# Editing a minibinder against the small oxygenase component of salicylate 5-hydroxylase

Our target is the small oxygenase component of salicylate 5-hydroxylase from Pseudomonadota: MTTYRIDVEVRFEIEDLYAEYADVLDTEELERWPKLFVADAFYDVIPRENYERDMPLAIMRCESRAMMQDRVRAIRETLMFEPRFLRHLISSIRITANGSDEFDVTANYAVLETLSDEMTKVLNAGRYVDKLVREDGKLRFKQKRCVYDSSVVPNSLVYPI

We start from this 80-residue minibinder: SLAQIILIEAILQRLREMKASGRHTKREAYEMVRAMLLNAGEYEILRRVAPVAKKYAKIEDVGEWIDVLIDKLEEIKGEQ

Structure prediction before any mutation:
């Protein structure tokens, strides 16, 4: 029995949000990143083991849009070396409606990084476990959890995943 | 605070290991310090370290470069 079907227009809106997310980060327009979230949004980058065990230790954690804005400001103020080139590859988007204006979304991600004189490497890979809400007619992240697969944490990870 | 001292000690240990190995760049050392401080929310400590790193950016020897970071972090630790 089919219980619910996502409207095609809503599916396109969600896919467009993930495309915009990748574009914002890959073009280093970091000040746009917090604007994709609601004011009381939650964001973290957490190892799969900790996520599965419901343990709180994460690499990055922002508990509001304001904290995301603060992080962006600190990143800008402390830049010393040329930024890495990033490429967010997002796929396998699965959507479940949770009420009329809320959506649970999972997706696979891989973030590639390239320094100008080095070969492209995989920076991080895993799954997004997200909650989306409609705010003022527009979909925004209420929660984004970047659940990464590696047990090895890069020491230099500062840019959003 | 005690948490800040513990964090600075962890960073100092990593810097000393990087210096001893001789296999790291200036960029790798700075980015490690920056990431550990940013991810711990220690923006004020980082705002004190970053200008010193920039002031001595022309030091070519990586070990001497790492010593600049170590010296500044030791100073900050001593104030805690």
């Amino acid at each position: 029995m089919t219980t619910y079907r996502i409207d095609v227009e809503v599916r396109f809106e969600i896919e467009d949000l993930y495309a915009e997310y990748a574009d914002v980060l890959d073009t280093e327009e970091l000040e746009r990143w917090p604007k994709l979230f609601v004011a009381d949004a939650f964001y973290d980058v957490i190892p799969r083991e900790n996520y599965e065990r419901d343990m709180p230790l994460a690499i990055m954690r922002c508990e509001s849009r304001a904290m995301m804005q603060d992080r962006v400001r600190a990143i800008r103020e402390t830049l010393m070396f040329e930024p890495r080139f990033l490429r967010h590859l997002i796929s396998s988007i699965r959507i479940t409606a949770n009420g009329s204006d809320e959506f649970d979304v999972t997706a696979n991600y891989a973030v590639l990084e390239t320094l100008s004189d080095e070969m492209t490497k995989v920076l991080n890979a895993g799954r997004y476990v997200d909650k989306l809400v409609r705010e003022d007619g527009k979909l925004r992240f209420k929660q984004k959890r970047c659940v990464y697969d590696s047990s090895v944490v890069p020491n230099s990870l500062v840019y959003p995943i | 605070s005690l948490a800040q001292i513990i964090l600075i000690e962890a960073i100092l240990q990593r810097l000393r290991e990087m210096k001893a190995s001789g296999r790291h760049t200036k960029r790798e050392a700075y980015e490690m310090v920056r990431a550990m401080l940013l991810n711990a929310g220690e923006y004020e400590i980082l705002r004190r370290v970053a200008p010193v790193a920039k002031k001595y950016a022309k030091i070519e020897d990586v070990g001497e470069w790492i010593d600049v970071l170590i010296d500044k972090l030791e100073e900050i630790k001593g104030e805690q």

The site on the target comprises a helical stretch from Asp70 to Thr78, the following loop through Arg84, a second loop from Asn155 to Val158, and nearby Ile59, Met60 and Leu115. The binder faces it mainly with its second and third helices. Every structure and binding effect here is computed, not measured. Each candidate is made from the current lead, the best design so far, and compared with it.

1. We begin with leucine 38 to phenylalanine, in the binder's second helix, where leucine packs against target Ala74 and Val158. Predicted affinity decreases. The ring also reaches target Arg71 and Ile75, but the binder's neighbouring Asn39 loses its hydrogen bonds, suggesting that the extra bulk displaces useful contacts.

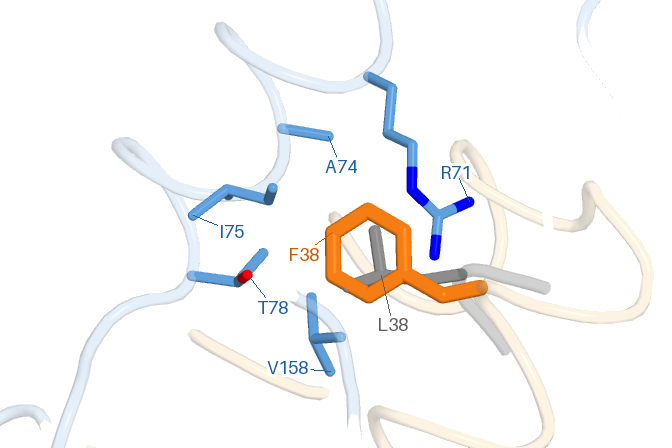
Leucine 38 to phenylalanine near target Arg71, Ala74, Ile75 and Val158, with the old side chain gray, the new one orange and the target blue. Here and below, any dashes link polar atoms that lie close in one sampled model; only those that persist from model to model count as bonds in the text.

2. Next come glutamate 31 to aspartate and arginine 34 to glutamate, both in the second helix. Glu31 forms a salt bridge with target Arg84; Arg34 hydrogen-bonds to target Thr78 and the backbone of Ile75. The modelled interface is about as good as before, and the current lead stays. Asp31 keeps the bridge, while Glu34 still bonds to Thr78 and adds packing on target Val158, perhaps offsetting the lost backbone bonds.

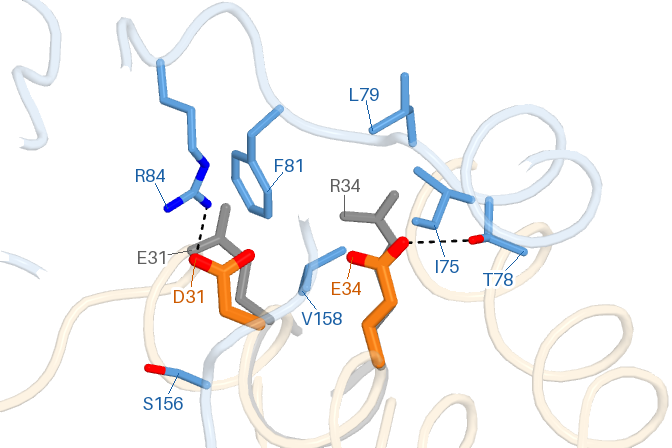
Glutamate 31 to aspartate and arginine 34 to glutamate, near target Ile75, Thr78, Arg84 and Val158.

3. In a binder loop, we change alanine 57 to lysine. The alanine only grazes target Met80. Predicted affinity increases, and this candidate becomes the current lead. Lysine packs on Met80 and hydrogen-bonds to its backbone, so its length probably bridges a gap that alanine cannot.

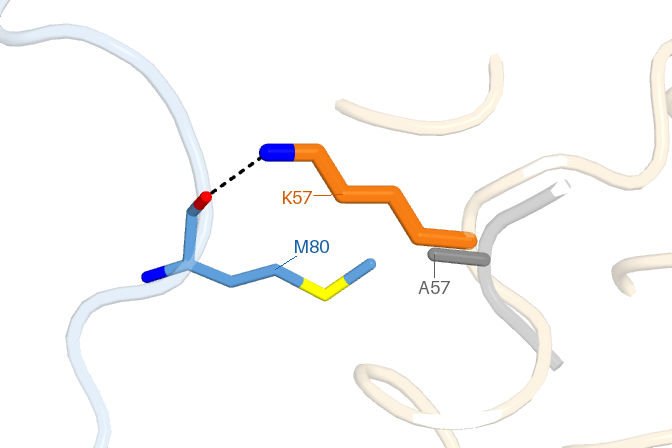
Alanine 57 to lysine, beside target Met80.

4. Now consider arginine 27 to lysine. This second-helix arginine rests on target Phe81 and Leu115 and bonds to the backbone of Glu82, close to the similarly charged Arg84. The edit is predicted to impair binding. Lysine retains only the Phe81 contact, suggesting that arginine offers reach and hydrogen bonding that charge alone cannot replace.

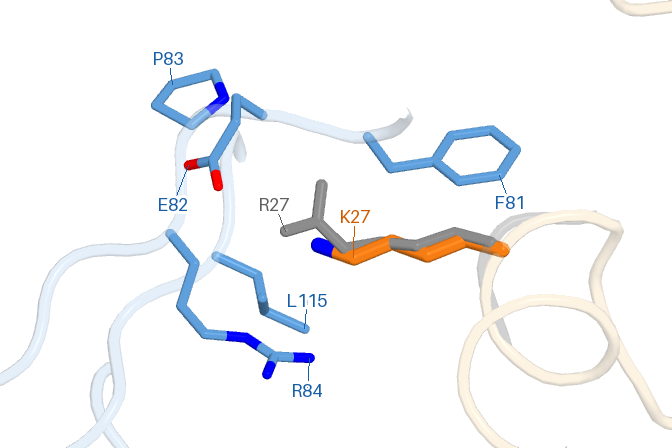
Arginine 27 to lysine, near target Phe81, Glu82, Arg84 and Leu115.

5. We pair arginine 14 to glutamine, in the first helix, with lysine 54 to leucine, in the third. Arg14 only brushes target Asn155; Lys54 packs on target Met80 and bonds to the backbones of Glu77 and Leu79. The modelled interface deteriorates sharply. Gln14 remains marginal, while Leu54 cannot make those bonds and hardly reaches Met80. That is the likelier cause, though neither edit is tested alone.

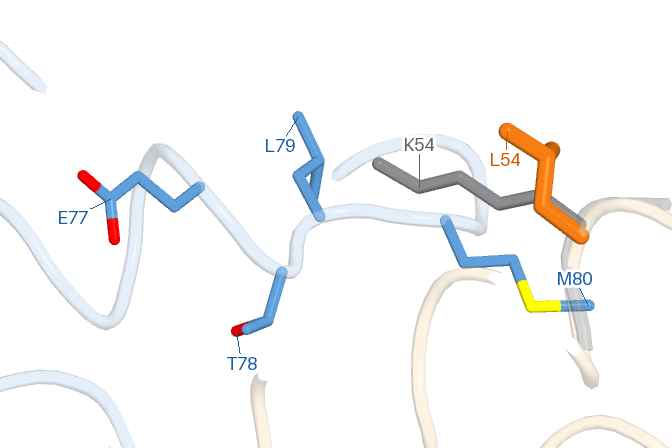
Lysine 54 to leucine, near target Glu77, Leu79 and Met80.

6. We return to the binder's contact with target Ala74 and Val158 through leucine 38 to valine. Predicted affinity falls. Valine loses both partners and packs on target Arg71 instead. Taken with phenylalanine, this suggests a space suited to leucine's size and shape.

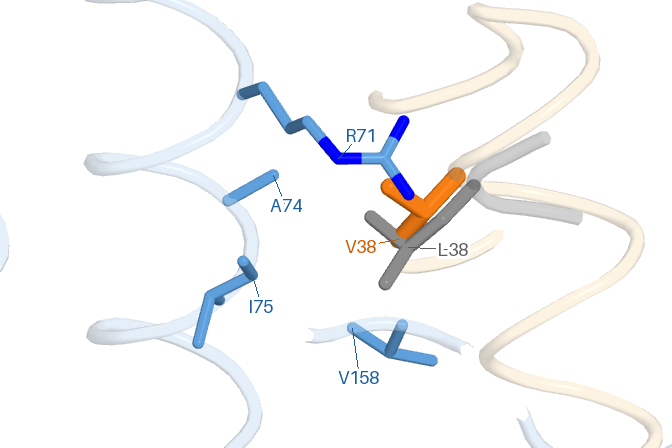
Leucine 38 to valine, near target Arg71, Ala74 and Val158.

7. This candidate carries glutamate 31 to tyrosine. In the current lead, the glutamate makes only glancing contacts, including with target Phe81, Arg84 and Ser156. Predicted affinity decreases greatly. Tyrosine packs on Phe81 and bonds to the target backbone at Met80 and Phe81, while the binder's Asn39 and Tyr43 lose some packing. Removing an acid near Arg84 may hurt, but the contacts do not explain so large a drop.

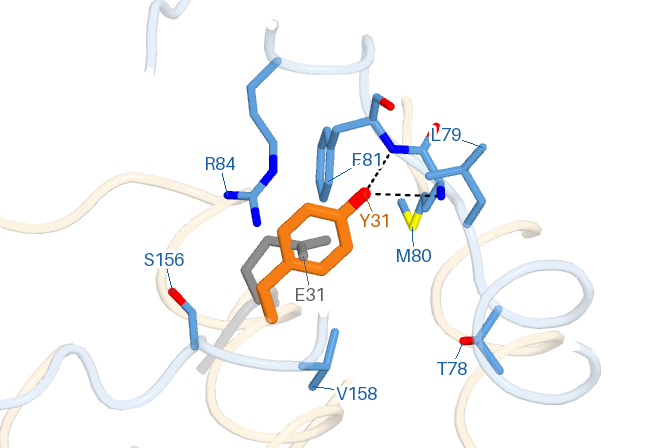
Glutamate 31 to tyrosine, near target Met80, Phe81 and Arg84.

8. On the third helix, we try arginine 47 to tyrosine. The arginine forms a salt bridge with target Glu77. The modelled interface improves, and we carry the edit forward. Tyrosine lies against target Ala74, Glu77 and Thr78; covering this helical surface with a ring seems worth more than the charge pair.

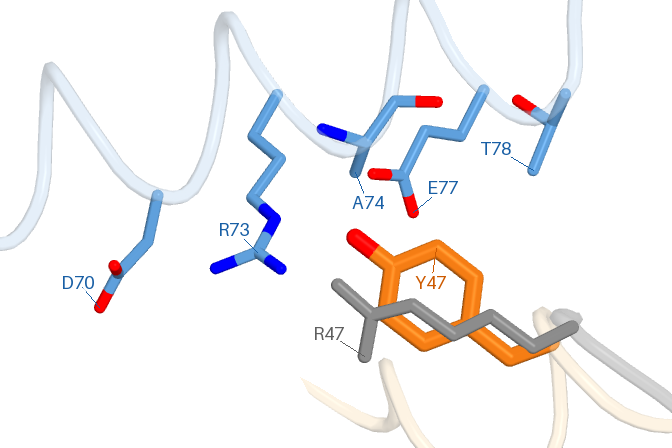
Arginine 47 to tyrosine, near target Ala74, Glu77 and Thr78.

9. Here we combine methionine 32 to arginine, in the second helix, with tryptophan 65 to phenylalanine, in the fourth. The old residues pack on target Asn155 and Met80, respectively. Together, the edits are predicted to impair binding. Both contacts survive, and Arg32 adds a hydrogen bond to Asn155, so the contacts leave the loss unexplained.

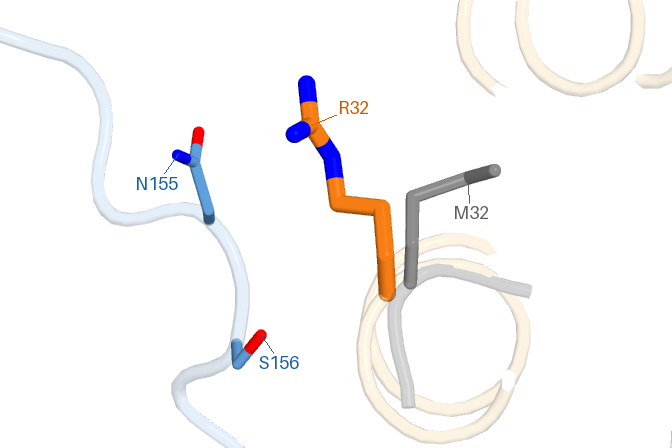
Methionine 32 to arginine, near target Asn155 and Ser156.

10. We turn to proline 51 to alanine, in the third helix, and lysine 72 to glutamate, in the fourth. Neither old residue steadily touches the target. Predicted affinity increases, and both edits join the current lead. The new residues make no steady contact either, although the binder's Glu31 now packs on target Ser156. Replacing proline could steady the helix, but we cannot separate that from the charge reversal.

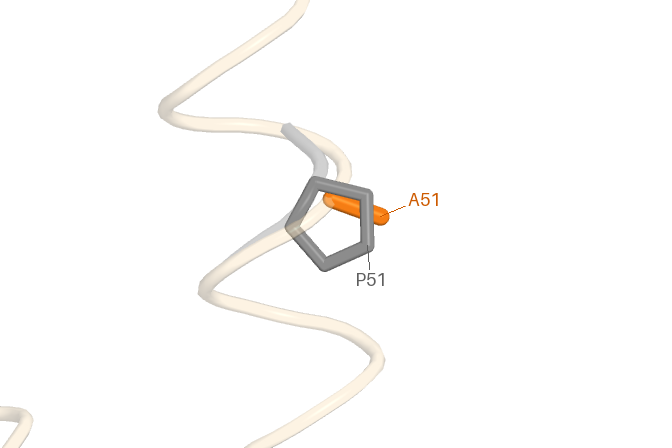
Proline 51 to alanine, with no target residue close enough to be drawn.

11. Our next edit is arginine 34 to leucine. The arginine packs on target Thr78 and hydrogen-bonds to it and to the backbone of Ile75. The modelled interface deteriorates. Leucine packs on target Thr78 and Val158 but cannot supply those bonds, which probably accounts for the decline.

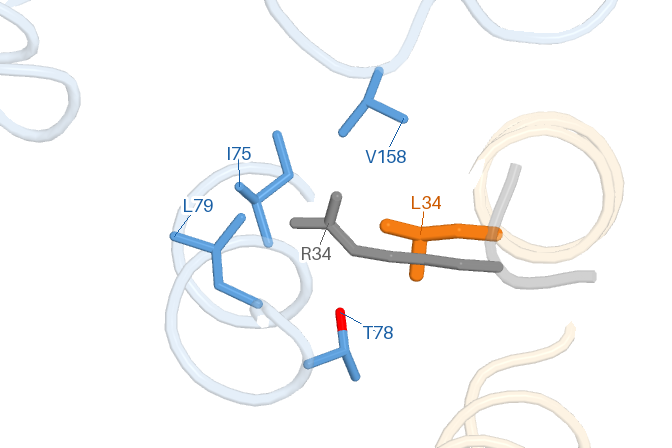
Arginine 34 to leucine, near target Ile75, Thr78 and Val158.

12. At the same position, facing target Ile75 and Thr78, we try arginine 34 to methionine. Predicted affinity decreases. Methionine spreads across target Ile75, Thr78, Leu79 and Val158, yet broader packing apparently does not repay the missing hydrogen bonds. As with leucine, the binder's Asn39 also loses its bond to target Leu157.

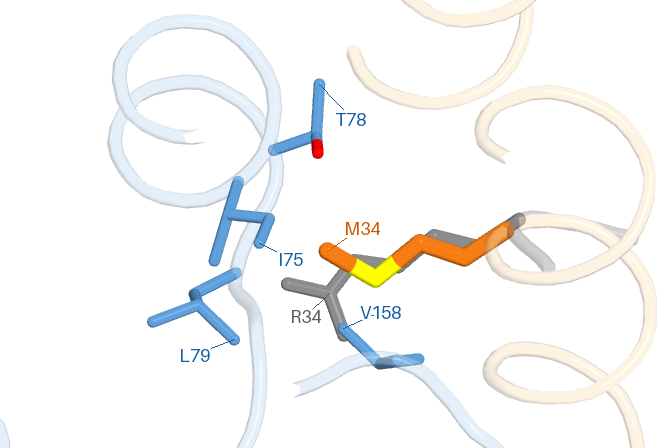
Arginine 34 to methionine, near target Ile75, Thr78, Leu79 and Val158.

13. Now we make arginine 27 to asparagine, where the arginine touches target Phe81 and bonds to the backbone of Glu82. This is predicted to impair binding. Asparagine keeps only the Phe81 packing. Removing the like charge near target Arg84 seems not to compensate for the lost bond.

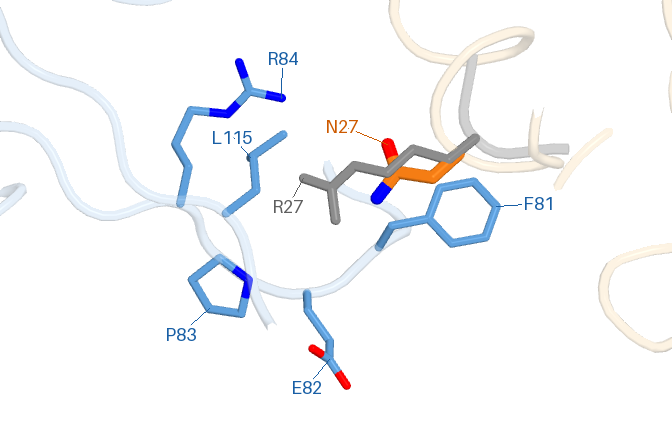
Arginine 27 to asparagine, near target Phe81, Glu82 and Arg84.

14. We take glutamate 31 to glutamine together with alanine 35 to valine, a helical turn apart. Both old residues touch target Ser156, and Glu31 pairs with target Arg84. Predicted affinity drops steeply. Gln31 keeps Ser156 but loses the salt bridge, while Val35 extends to target Leu157 and Val158. Lost charge pairing and crowding could each contribute.

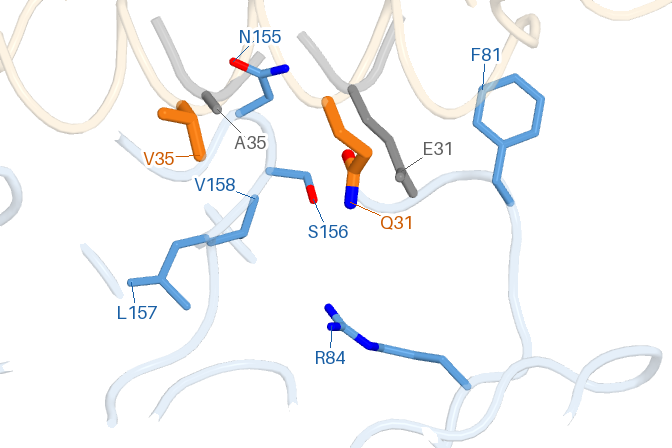
Glutamate 31 to glutamine and alanine 35 to valine, near target Arg84, Ser156, Leu157 and Val158.

15. This candidate has arginine 34 to tyrosine and, in the third helix, alanine 53 to threonine. Arg34 bonds to target Ile75 and Thr78; Ala53 packs on target Met80. The modelled interface deteriorates greatly. Those contacts persist and Tyr34 adds target Val158, but the binder's Met32 and Leu38 lose packing. Either new side chain may fit poorly; preserving the hydrogen bonds does not appear sufficient.

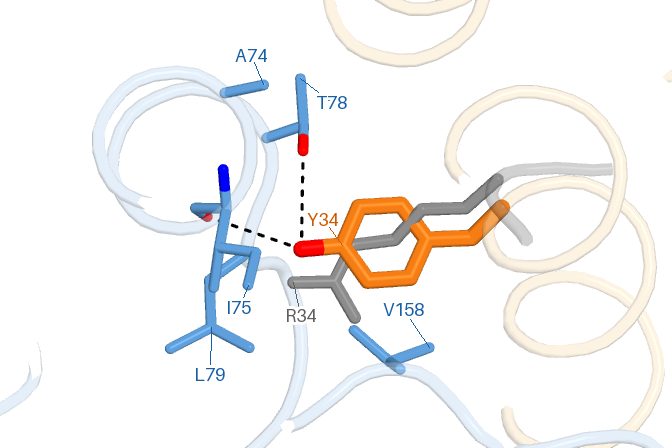
Arginine 34 to tyrosine, near target Ile75, Thr78 and Val158.

16. We combine arginine 27 to threonine with glutamate 31 to aspartate. Arg27 engages target Phe81 and Glu82, and Glu31 engages target Arg84 and Ser156. Predicted affinity decreases. The shorter side chains still pack on Phe81 and Ser156, but both the Glu82 bond and the Arg84 bridge disappear, and either loss could matter.

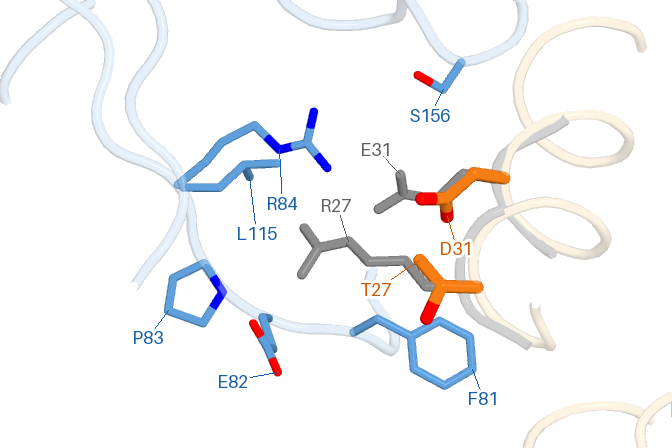
Arginine 27 to threonine and glutamate 31 to aspartate, near target Phe81, Glu82, Arg84 and Ser156.

17. We examine alanine 35 to valine by itself, where alanine sits against target Ser156. The edit is predicted to impair binding severely. Valine touches target Asn155 as well, but the binder's Glu31 loses its salt bridge and Met32 its packing. A branched side chain probably crowds this close approach, and it suffices for a large predicted loss without the glutamine edit.

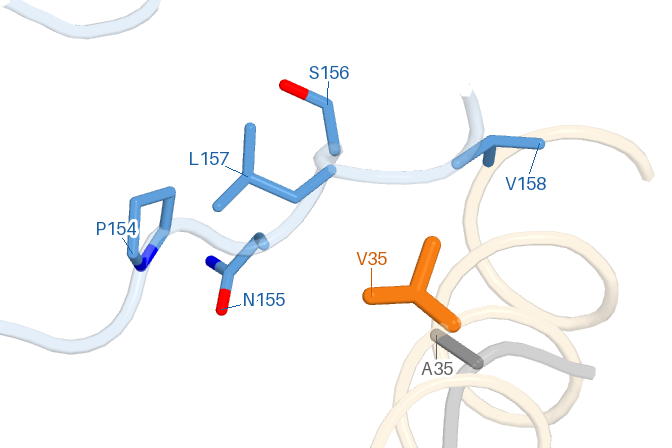
Alanine 35 to valine, near target Asn155 and Ser156.

18. We pair arginine 34 to valine with alanine 35 to asparagine. Arg34 bonds to target Ile75 and Thr78, and Ala35 rests on target Ser156. The modelled interface deteriorates markedly. Val34 packs only on target Val158, Asn35 bonds to target Arg71, and the binder's Leu38 loses packing. Missing bonds at 34 and added bulk at 35 are both plausible causes.

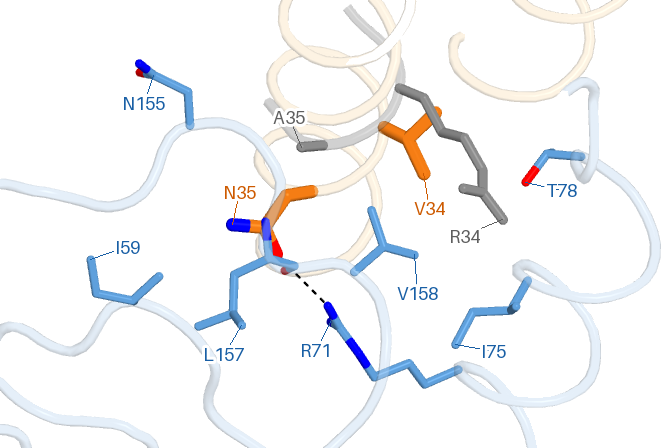
Arginine 34 to valine and alanine 35 to asparagine, near target Arg71, Ile75, Thr78 and Val158.

The best design is candidate 10, carrying arginine 47 to tyrosine, proline 51 to alanine, alanine 57 to lysine and lysine 72 to glutamate. Its predicted binding is far better than that of the start, and its interface is modelled with confidence: SLAQIILIEAILQRLREMKASGRHTKREAYEMVRAMLLNAGEYEILYRVAAVAKKYKKIEDVGEWIDVLIDELEEIKGEQ

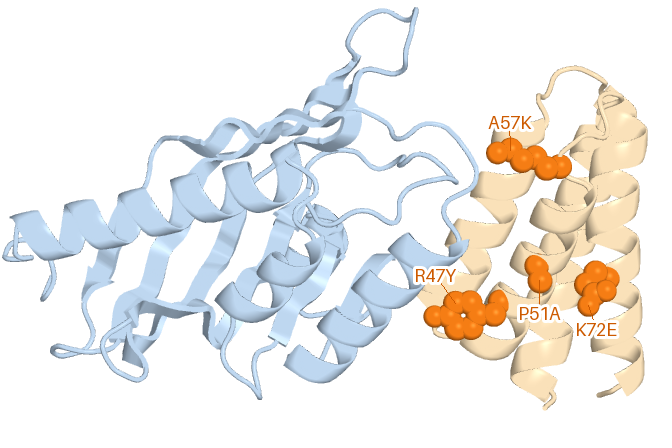
The final complex, with the target pale blue, the binder pale orange and side chains that differ from the start as orange spheres.

So what does this target want? Along its helix, the predictions favor shaped packing: leucine at binder position 38 against target Ala74, Ile75 and Val158, and tyrosine at 47 over target Ala74 and Thr78. They also favor long side chains that can hydrogen-bond to the target backbone, with arginine at 27 and 34 and lysine at 54 and 57. Both lysines pack on target Met80, as do the binder's Tyr30, Ala53 and Trp65. The binder's Tyr30 and Asn39 supply further hydrogen bonds, though neither is edited here.

The predictions also favor an acid at binder position 31 facing target Arg84, small alanine at 35 against target Ser156, and the combination of Ala51 and Glu72 away from the interface. They argue against enlarging 35, resizing 38, placing tyrosine at 31, shortening 27, or trading the hydrogen bonds at 34 for hydrophobic contact alone.